# Minibinder substitutions against an ABM domain-containing protein

The target is an ABM domain-containing protein.

Target sequence: MAKYALYAELKPKPGKEAEIEAFLKQGAEMAKDEKGTVTWYGFKEDNGTYGVFDTFDDEAGRDAHLNGEIAKALFAVADEYFSEAPKIHKIALLAEKL

Starting binder sequence: SKAKKKRQLIFIFNLVLAIARNFLKLLRKAEKEGDTSPEMQKLVERKARALRNAVGFVSELLEKYDDPDLRELLRQIKKTYRKVQAIVRRMRQ

Co-folded model of the target and the binder:
Amino acid sequence: MAKYALYAELKPKPGKEAEIEAFLKQGAEMAKDEKGTVTWYGFKEDNGTYGVFDTFDDEAGRDAHLNGEIAKALFAVADEYFSEAPKIHKIALLAEKL
Amino acid sequence: SKAKKKRQLIFIFNLVLAIARNFLKLLRKAEKEGDTSPEMQKLVERKARALRNAVGFVSELLEKYDDPDLRELLRQIKKTYRKVQAIVRRMRQ
């Protein structure tokens, strides 16, 4: 049962939407190899903003993700893709329905 | 799989190569036009830091996941990066 999460706010630069979507799809594939990452969602909000929501069993798994290849790749492309720095929110999950 | 991982890494290396090439285009235009505005200088410094970090990241990936195709991509990235560094250095002088 996942107890922790991350929420990343990803505001796109105009014209970078296709690249961001390709990146998020690749991120989901890479997440399959992250042992400590329980679920990983790359998403587009109805208003066109992007984000990631991912879950972890413990803080160690969350910290490992933040130091992992997906997170490092995101920060490497951030200036090219996003109109502002990604906002990362650390979350303790209080309730769930699967 | 090893083939799936290689495809993921090629995707990442090509992103960094594209970032380096786009920054080089911006720098060449700024140099040709003589743009020394504080706004341009700030932009150049931000992009230079971002590219330096990106090049470092893919260099570390190659050390971990050595492959001839990735070595060639890193060579192209570093070649472009050296051209970027030369222009940035001139703009700082």

All structures and binding outcomes here are computed predictions, not experimental measurements.

## T36N and A50S

The starting binder is the first reference. Its loop residue T36 has no steady target contact, while A50 in helix 2 grazes target D79. Should T36N with A50S leave predicted binding intact, or change it?

Leave it intact, and the reference stays. Binder S50 rests against target D79 with no evident benefit, and N36 makes no lasting contact.

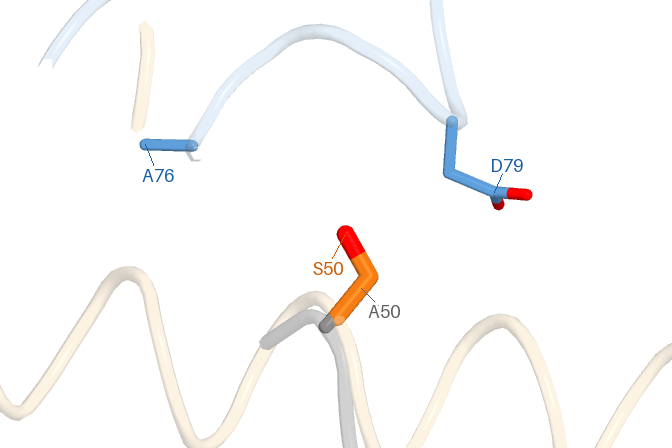
A50S beside target A76 and D79, with the old side chain gray, the new one orange and target residues blue. Each close-up shows one of several predicted models, with close polar atoms joined by dashes; only those that persist from model to model count as bonds in the text.

## A18G

Binder A18, in helix 1, has no regular partner on the target. Is the A18G candidate predicted to bind more strongly or more weakly than the reference?

More strongly, and it becomes the reference. G18 has no partner either, so the contacts do not explain the gain.

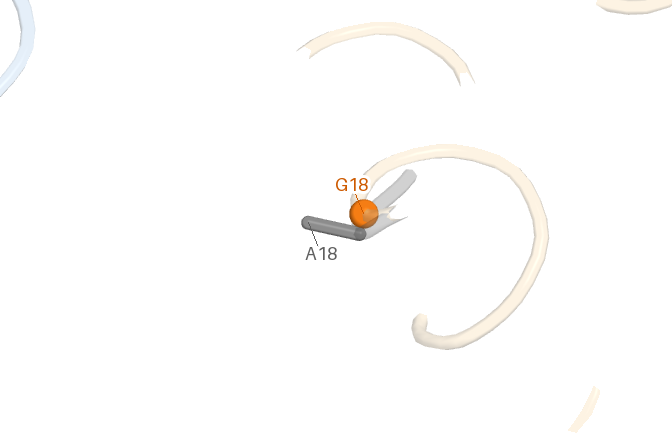
A18G, with no target residue close enough to draw.

## F57Y and E60K

In binder helix 2, F57 lies against target E69, K72 and A73, and E60 brushes target K72. Is F57Y with E60K a gain, a loss or neutral for predicted binding?

A large loss. The candidate cannot be placed reliably on the target. The added hydroxyl may fit poorly, or the new lysine may repel target K72.

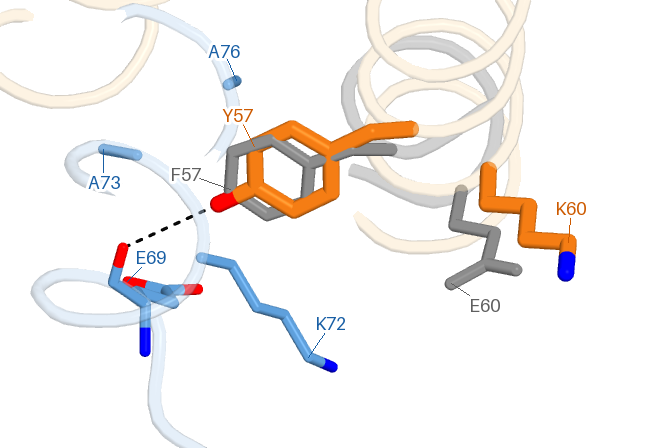
F57Y and E60K near target E69, K72, A73 and A76.

## L15F

Binder L15, in helix 1, sits against the hydrophobic target residues F23 and V77. Should L15F preserve predicted binding, or change it?

Change it, much for the worse. No dependable binding arrangement emerges. Phenylalanine is also hydrophobic, but its rigid ring is probably too bulky here.

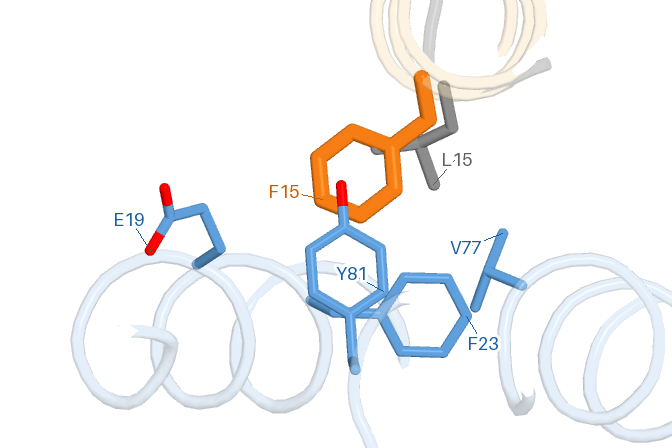
L15F near target E19, F23, V77 and Y81.

## Q41K and M91R

Neither Q41 in binder helix 2 nor M91 in helix 3 steadily touches the target. Does Q41K with M91R make a stronger or weaker predicted binder?

Neither: it is about on par with the reference, which stays. Both new charges also lack steady contacts, probably explaining the tolerance.

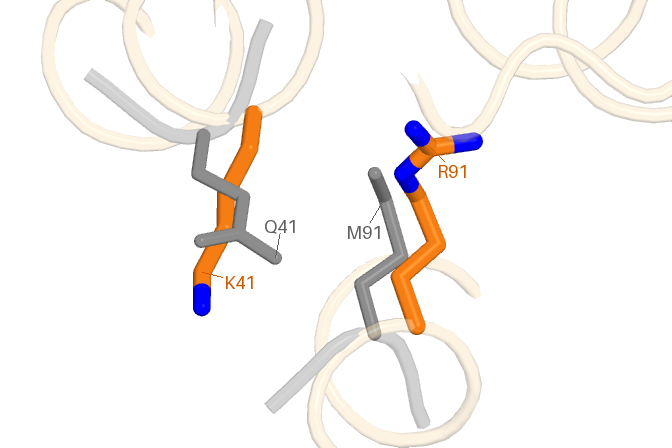
Q41K and M91R, with no target residue near enough to show.

## K47I

Binder K47, in helix 2, forms a salt bridge with target D79 but lies near the positive target K13. Would you call K47I a predicted gain, loss or neutral change?

A large loss. The binder's placement becomes uncertain. Isoleucine cannot form the salt bridge, which apparently matters more than any relief from repulsion.

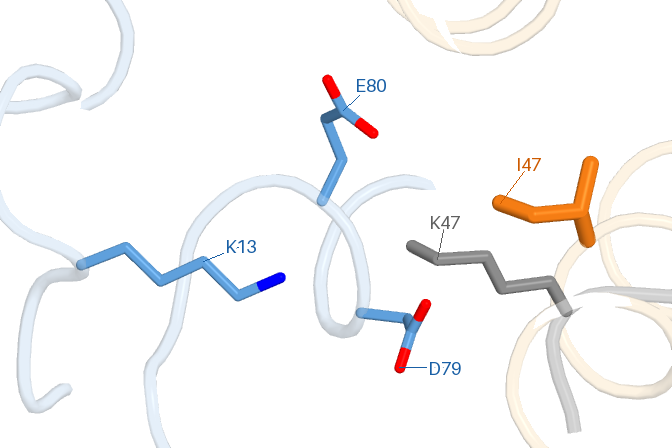
K47I laid onto the earlier design's pose, near target K13, D79 and E80.

## L15M and V16I

In binder helix 1, L15 contacts target F23 and V77, while V16 has no steady partner. Should L15M with V16I leave predicted binding intact, or change it?

Change it, for the better, and both substitutions enter the reference. Binder M15 keeps leucine's contacts and reaches target Y81, while I16 grazes target A76 and V77. Binder F11 gains target A22 and binder K64 pairs with target E69, which binder F57 no longer touches. Flexible methionine may adapt well to this hydrophobic patch, though I16 could also contribute.

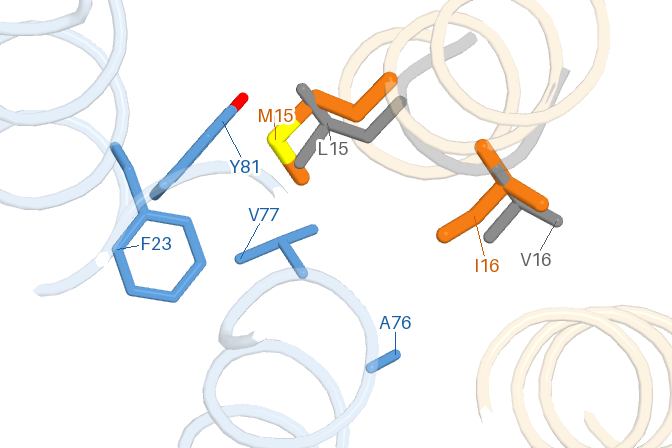
L15M and V16I beside target F23, A76, V77 and Y81.

## K4M and L61Y

Binder K4, in helix 1, forms a salt bridge with target D33, and L61, in helix 2, leans on target E69. Is the candidate with K4M and L61Y expected to bind more strongly or more weakly?

Far more weakly. Binder M4 loses the bridge, while Y61 still meets target E69. Hydrogen bonds from binder N22 to target E80 and binder Y65 to target E69 also vanish. The missing charge, the bulkier ring or both could be responsible.

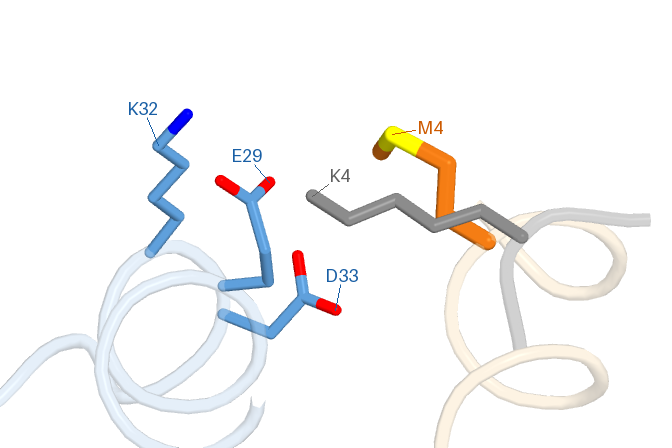
K4M near target E29, K32 and D33.

## M15L and M91R

Binder M15 touches target F23, V77 and Y81, while M91 has no stable contact. Is M15L with M91R a gain, a loss or neutral for modelled binding?

A loss. Binder L15 no longer reaches target Y81, binder F11 loses target A22, and binder K64 loses its bridge to target E69. Since M91R is tolerated alongside Q41K, the likelier cause is leucine, whose branched shape may adapt less readily.

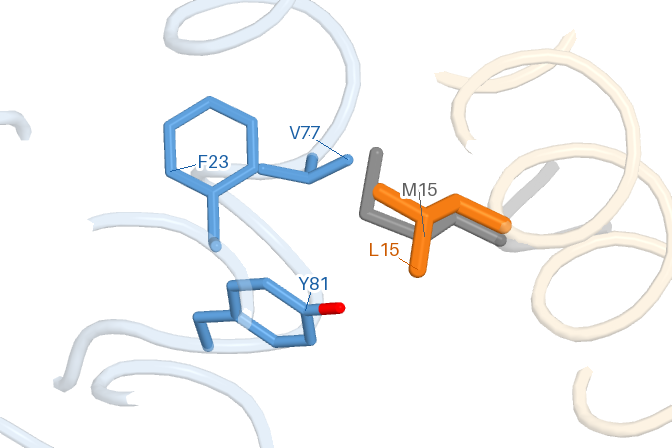
M15L beside target F23, V77 and Y81.

## R46L and K64R

In binder helix 2, R46 forms a salt bridge with target D79, and K64 forms one with target E69. Should predicted binding hold steady or change under R46L with K64R?

It changes, sharply for the worse. Binder R64 keeps its bridge, but L46 disengages and binder K47 also loses its bridge to target D79. Depriving that aspartate of both positive partners is the likely cause, although neither substitution is tested alone.

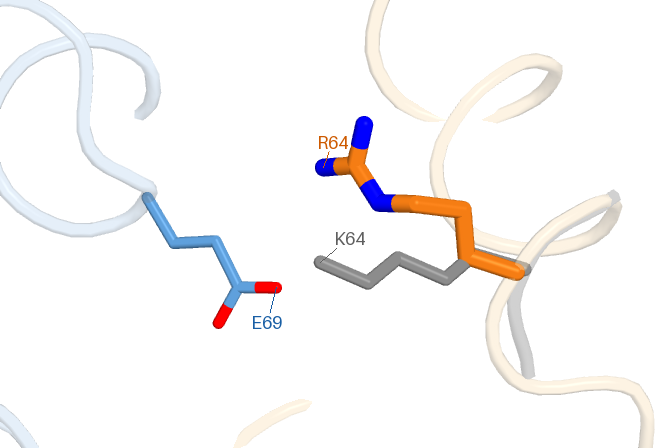
K64R beside target E69.

## I19K

Binder I19, in helix 1, rests on target V77 and E80. Is the I19K candidate a stronger or weaker predicted binder than the reference?

Neither, and it is not carried forward. Binder K19 hydrogen-bonds to the backbone of target A76, touches E80 and bridges to D79. However, the contact with target V77 goes, and binder R46 and K64 lose their salt bridges. Gains and losses seem to cancel.

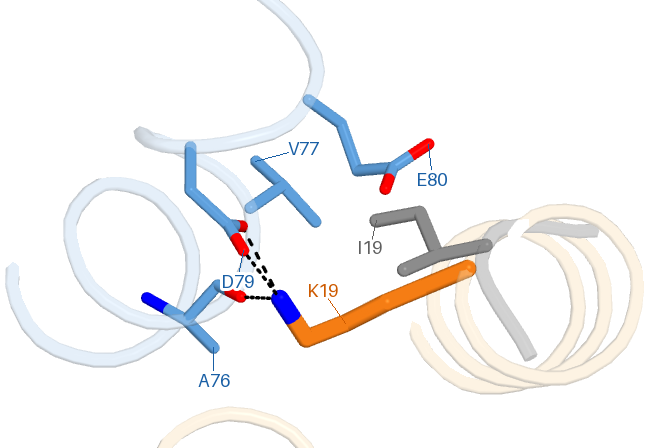
I19K among target A76, V77, D79 and E80.

## M15I and I19K

Binder M15 meets target F23, V77 and Y81, and I19 meets target V77 and E80. Does M15I with I19K count as a predicted gain, loss or neutral change?

A large loss. Binder I15 misses target F23, while K19 again replaces binder R46 at target D79. Because I19K alone is neutral, the comparison points to M15I. Isoleucine branches next to the backbone and may fit this site awkwardly.

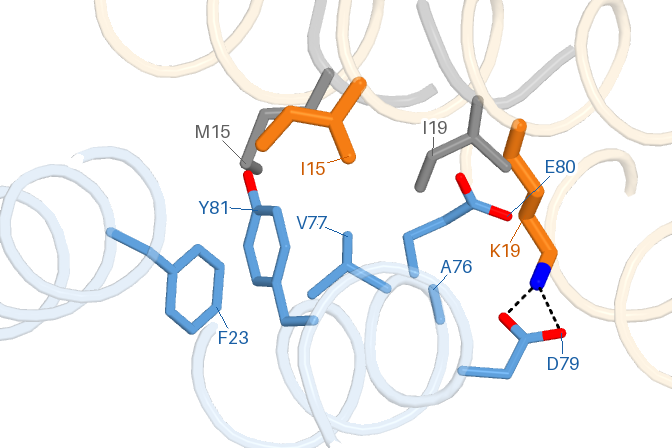
M15I and I19K with target F23, A76, V77, D79, E80 and Y81.

## K4H and K47N

Binder K4 forms a salt bridge with target D33, and K47 bridges to target D79 and E80. Should K4H with K47N leave predicted binding intact, or change it?

Change it, greatly for the worse. Binder H4 only brushes target E29 and D33, and N47 only brushes target D79. Both side chains are shorter and largely uncharged, so the lost bridges probably explain the drop, though their shares are unknown.

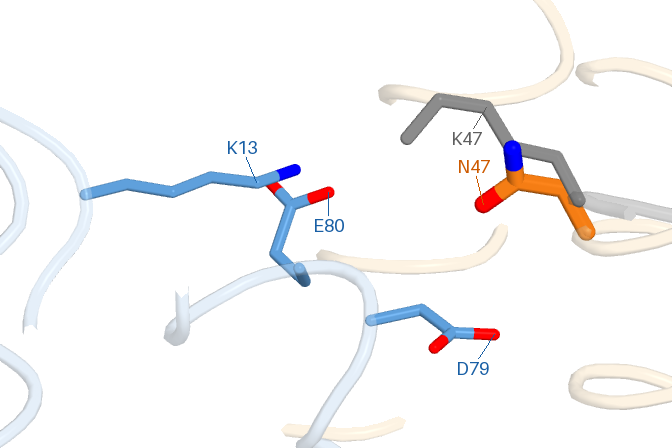
K47N near target K13, D79 and E80.

## I19K and E60R

Binder I19 lies against target V77 and E80, and E60 lightly touches target K72. Is I19K with E60R predicted to strengthen or weaken binding?

Weaken it, by a wide margin. Binder K19 makes the same contacts as it does alone, binder R46 again loses its bridge, and R60 has no steady partner. This implicates E60R, at least alongside K19. A positive charge near target K72 may be unfavorable, which also fits the candidate containing E60K.

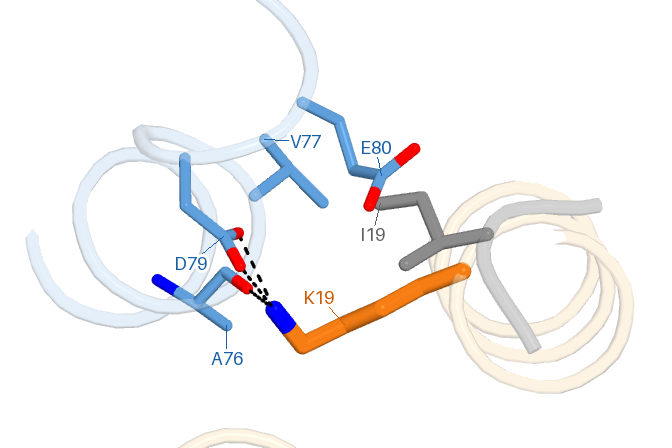
I19K near target A76, V77, D79 and E80.

## M15A and L27A

In binder helix 1, M15 contacts target F23, V77 and Y81, while L27 has no lasting target contact. Is M15A with L27A a gain, a loss or neutral for predicted binding?

A large gain, and this candidate becomes the reference. Binder A15 only grazes target V77 and Y81, A27 has no steady partner, and binder I12 now reaches target A73. Alanine may let the helix settle where larger side chains must flex to fit. The contacts alone hardly explain so large a gain, and L27A may contribute indirectly.

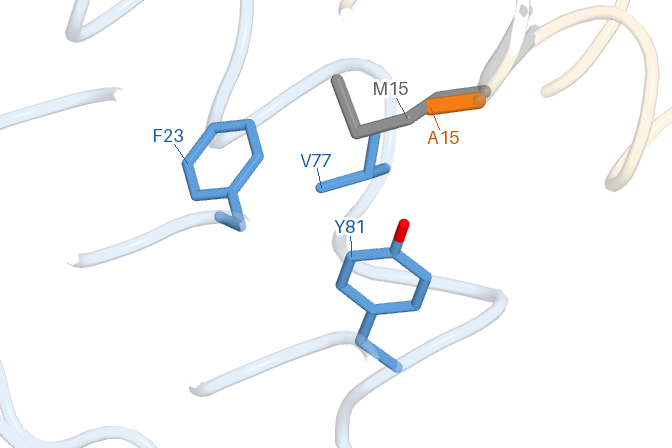
M15A beside target F23, V77 and Y81.

## K47H and A50T

In binder helix 2, K47 pairs with target D79 and E80, and A50 rests against target D79. Should K47H with A50T preserve predicted binding, or change it?

Change it, much for the worse. Binder T50 adds a hydrogen bond to target D79, but H47 loses both salt bridges. The missing charge is the likely cause, as with the other K47 substitutions, although A50T is not isolated.

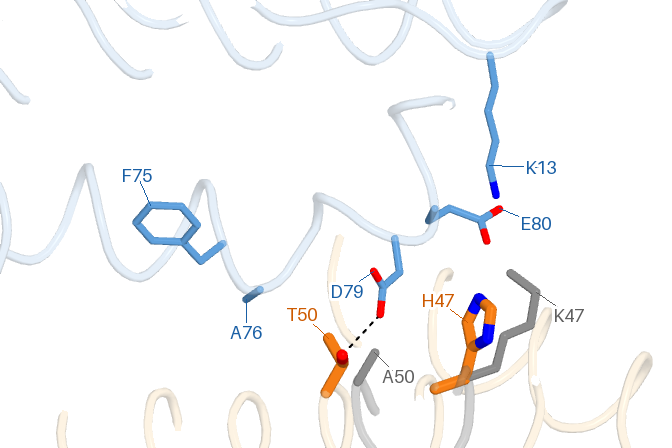
K47H and A50T near target K13, F75, A76, D79 and E80.

## What the target wants from a binder

The best design carries L15A, V16I, A18G and L27A, and its predicted binding is far better than that of the starting binder.

Final sequence: SKAKKKRQLIFIFNAILGIARNFLKLARKAEKEGDTSPEMQKLVERKARALRNAVGFVSELLEKYDDPDLRELLRQIKKTYRKVQAIVRRMRQ

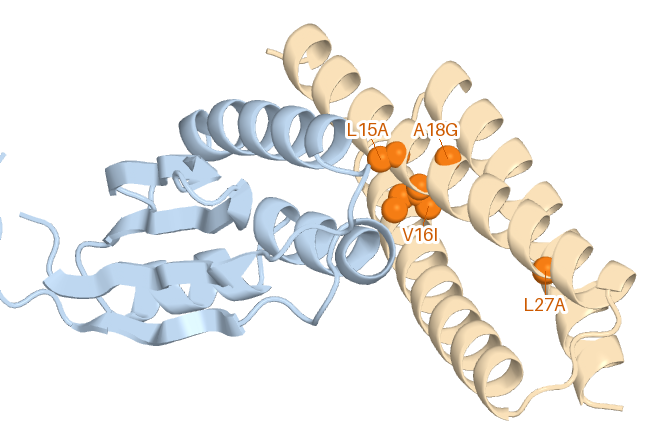
The whole final complex, with the target pale blue, the binder pale orange and side chains that differ from the start as orange spheres.

The predictions favor a hydrophobic center: binder F11, I12, I16 and I19 cover target A22, F23, M30, A73, A76 and V77, while binder F57 lies on target K72 and A73. Binder position 15 fares best as alanine, tested together with L27A, followed by flexible methionine. Leucine does less well, and phenylalanine and isoleucine are strongly disfavored.

Around this center, they favor long, positive side chains facing the target's acidic residues: binder K4 at target D33, binder K5 and K64 at target E69, binder R46 at target D79, and binder K47 at target D79 and E80. Binder N22 and Y65 add hydrogen bonds to target E80 and E69, respectively.

The predictions argue most clearly against removing the charge of binder K47. With less certainty, because the substitutions come in pairs, they also disfavor neutralizing binder positions 4 or 46, making position 60 positive, or placing tyrosine at 57 or 61.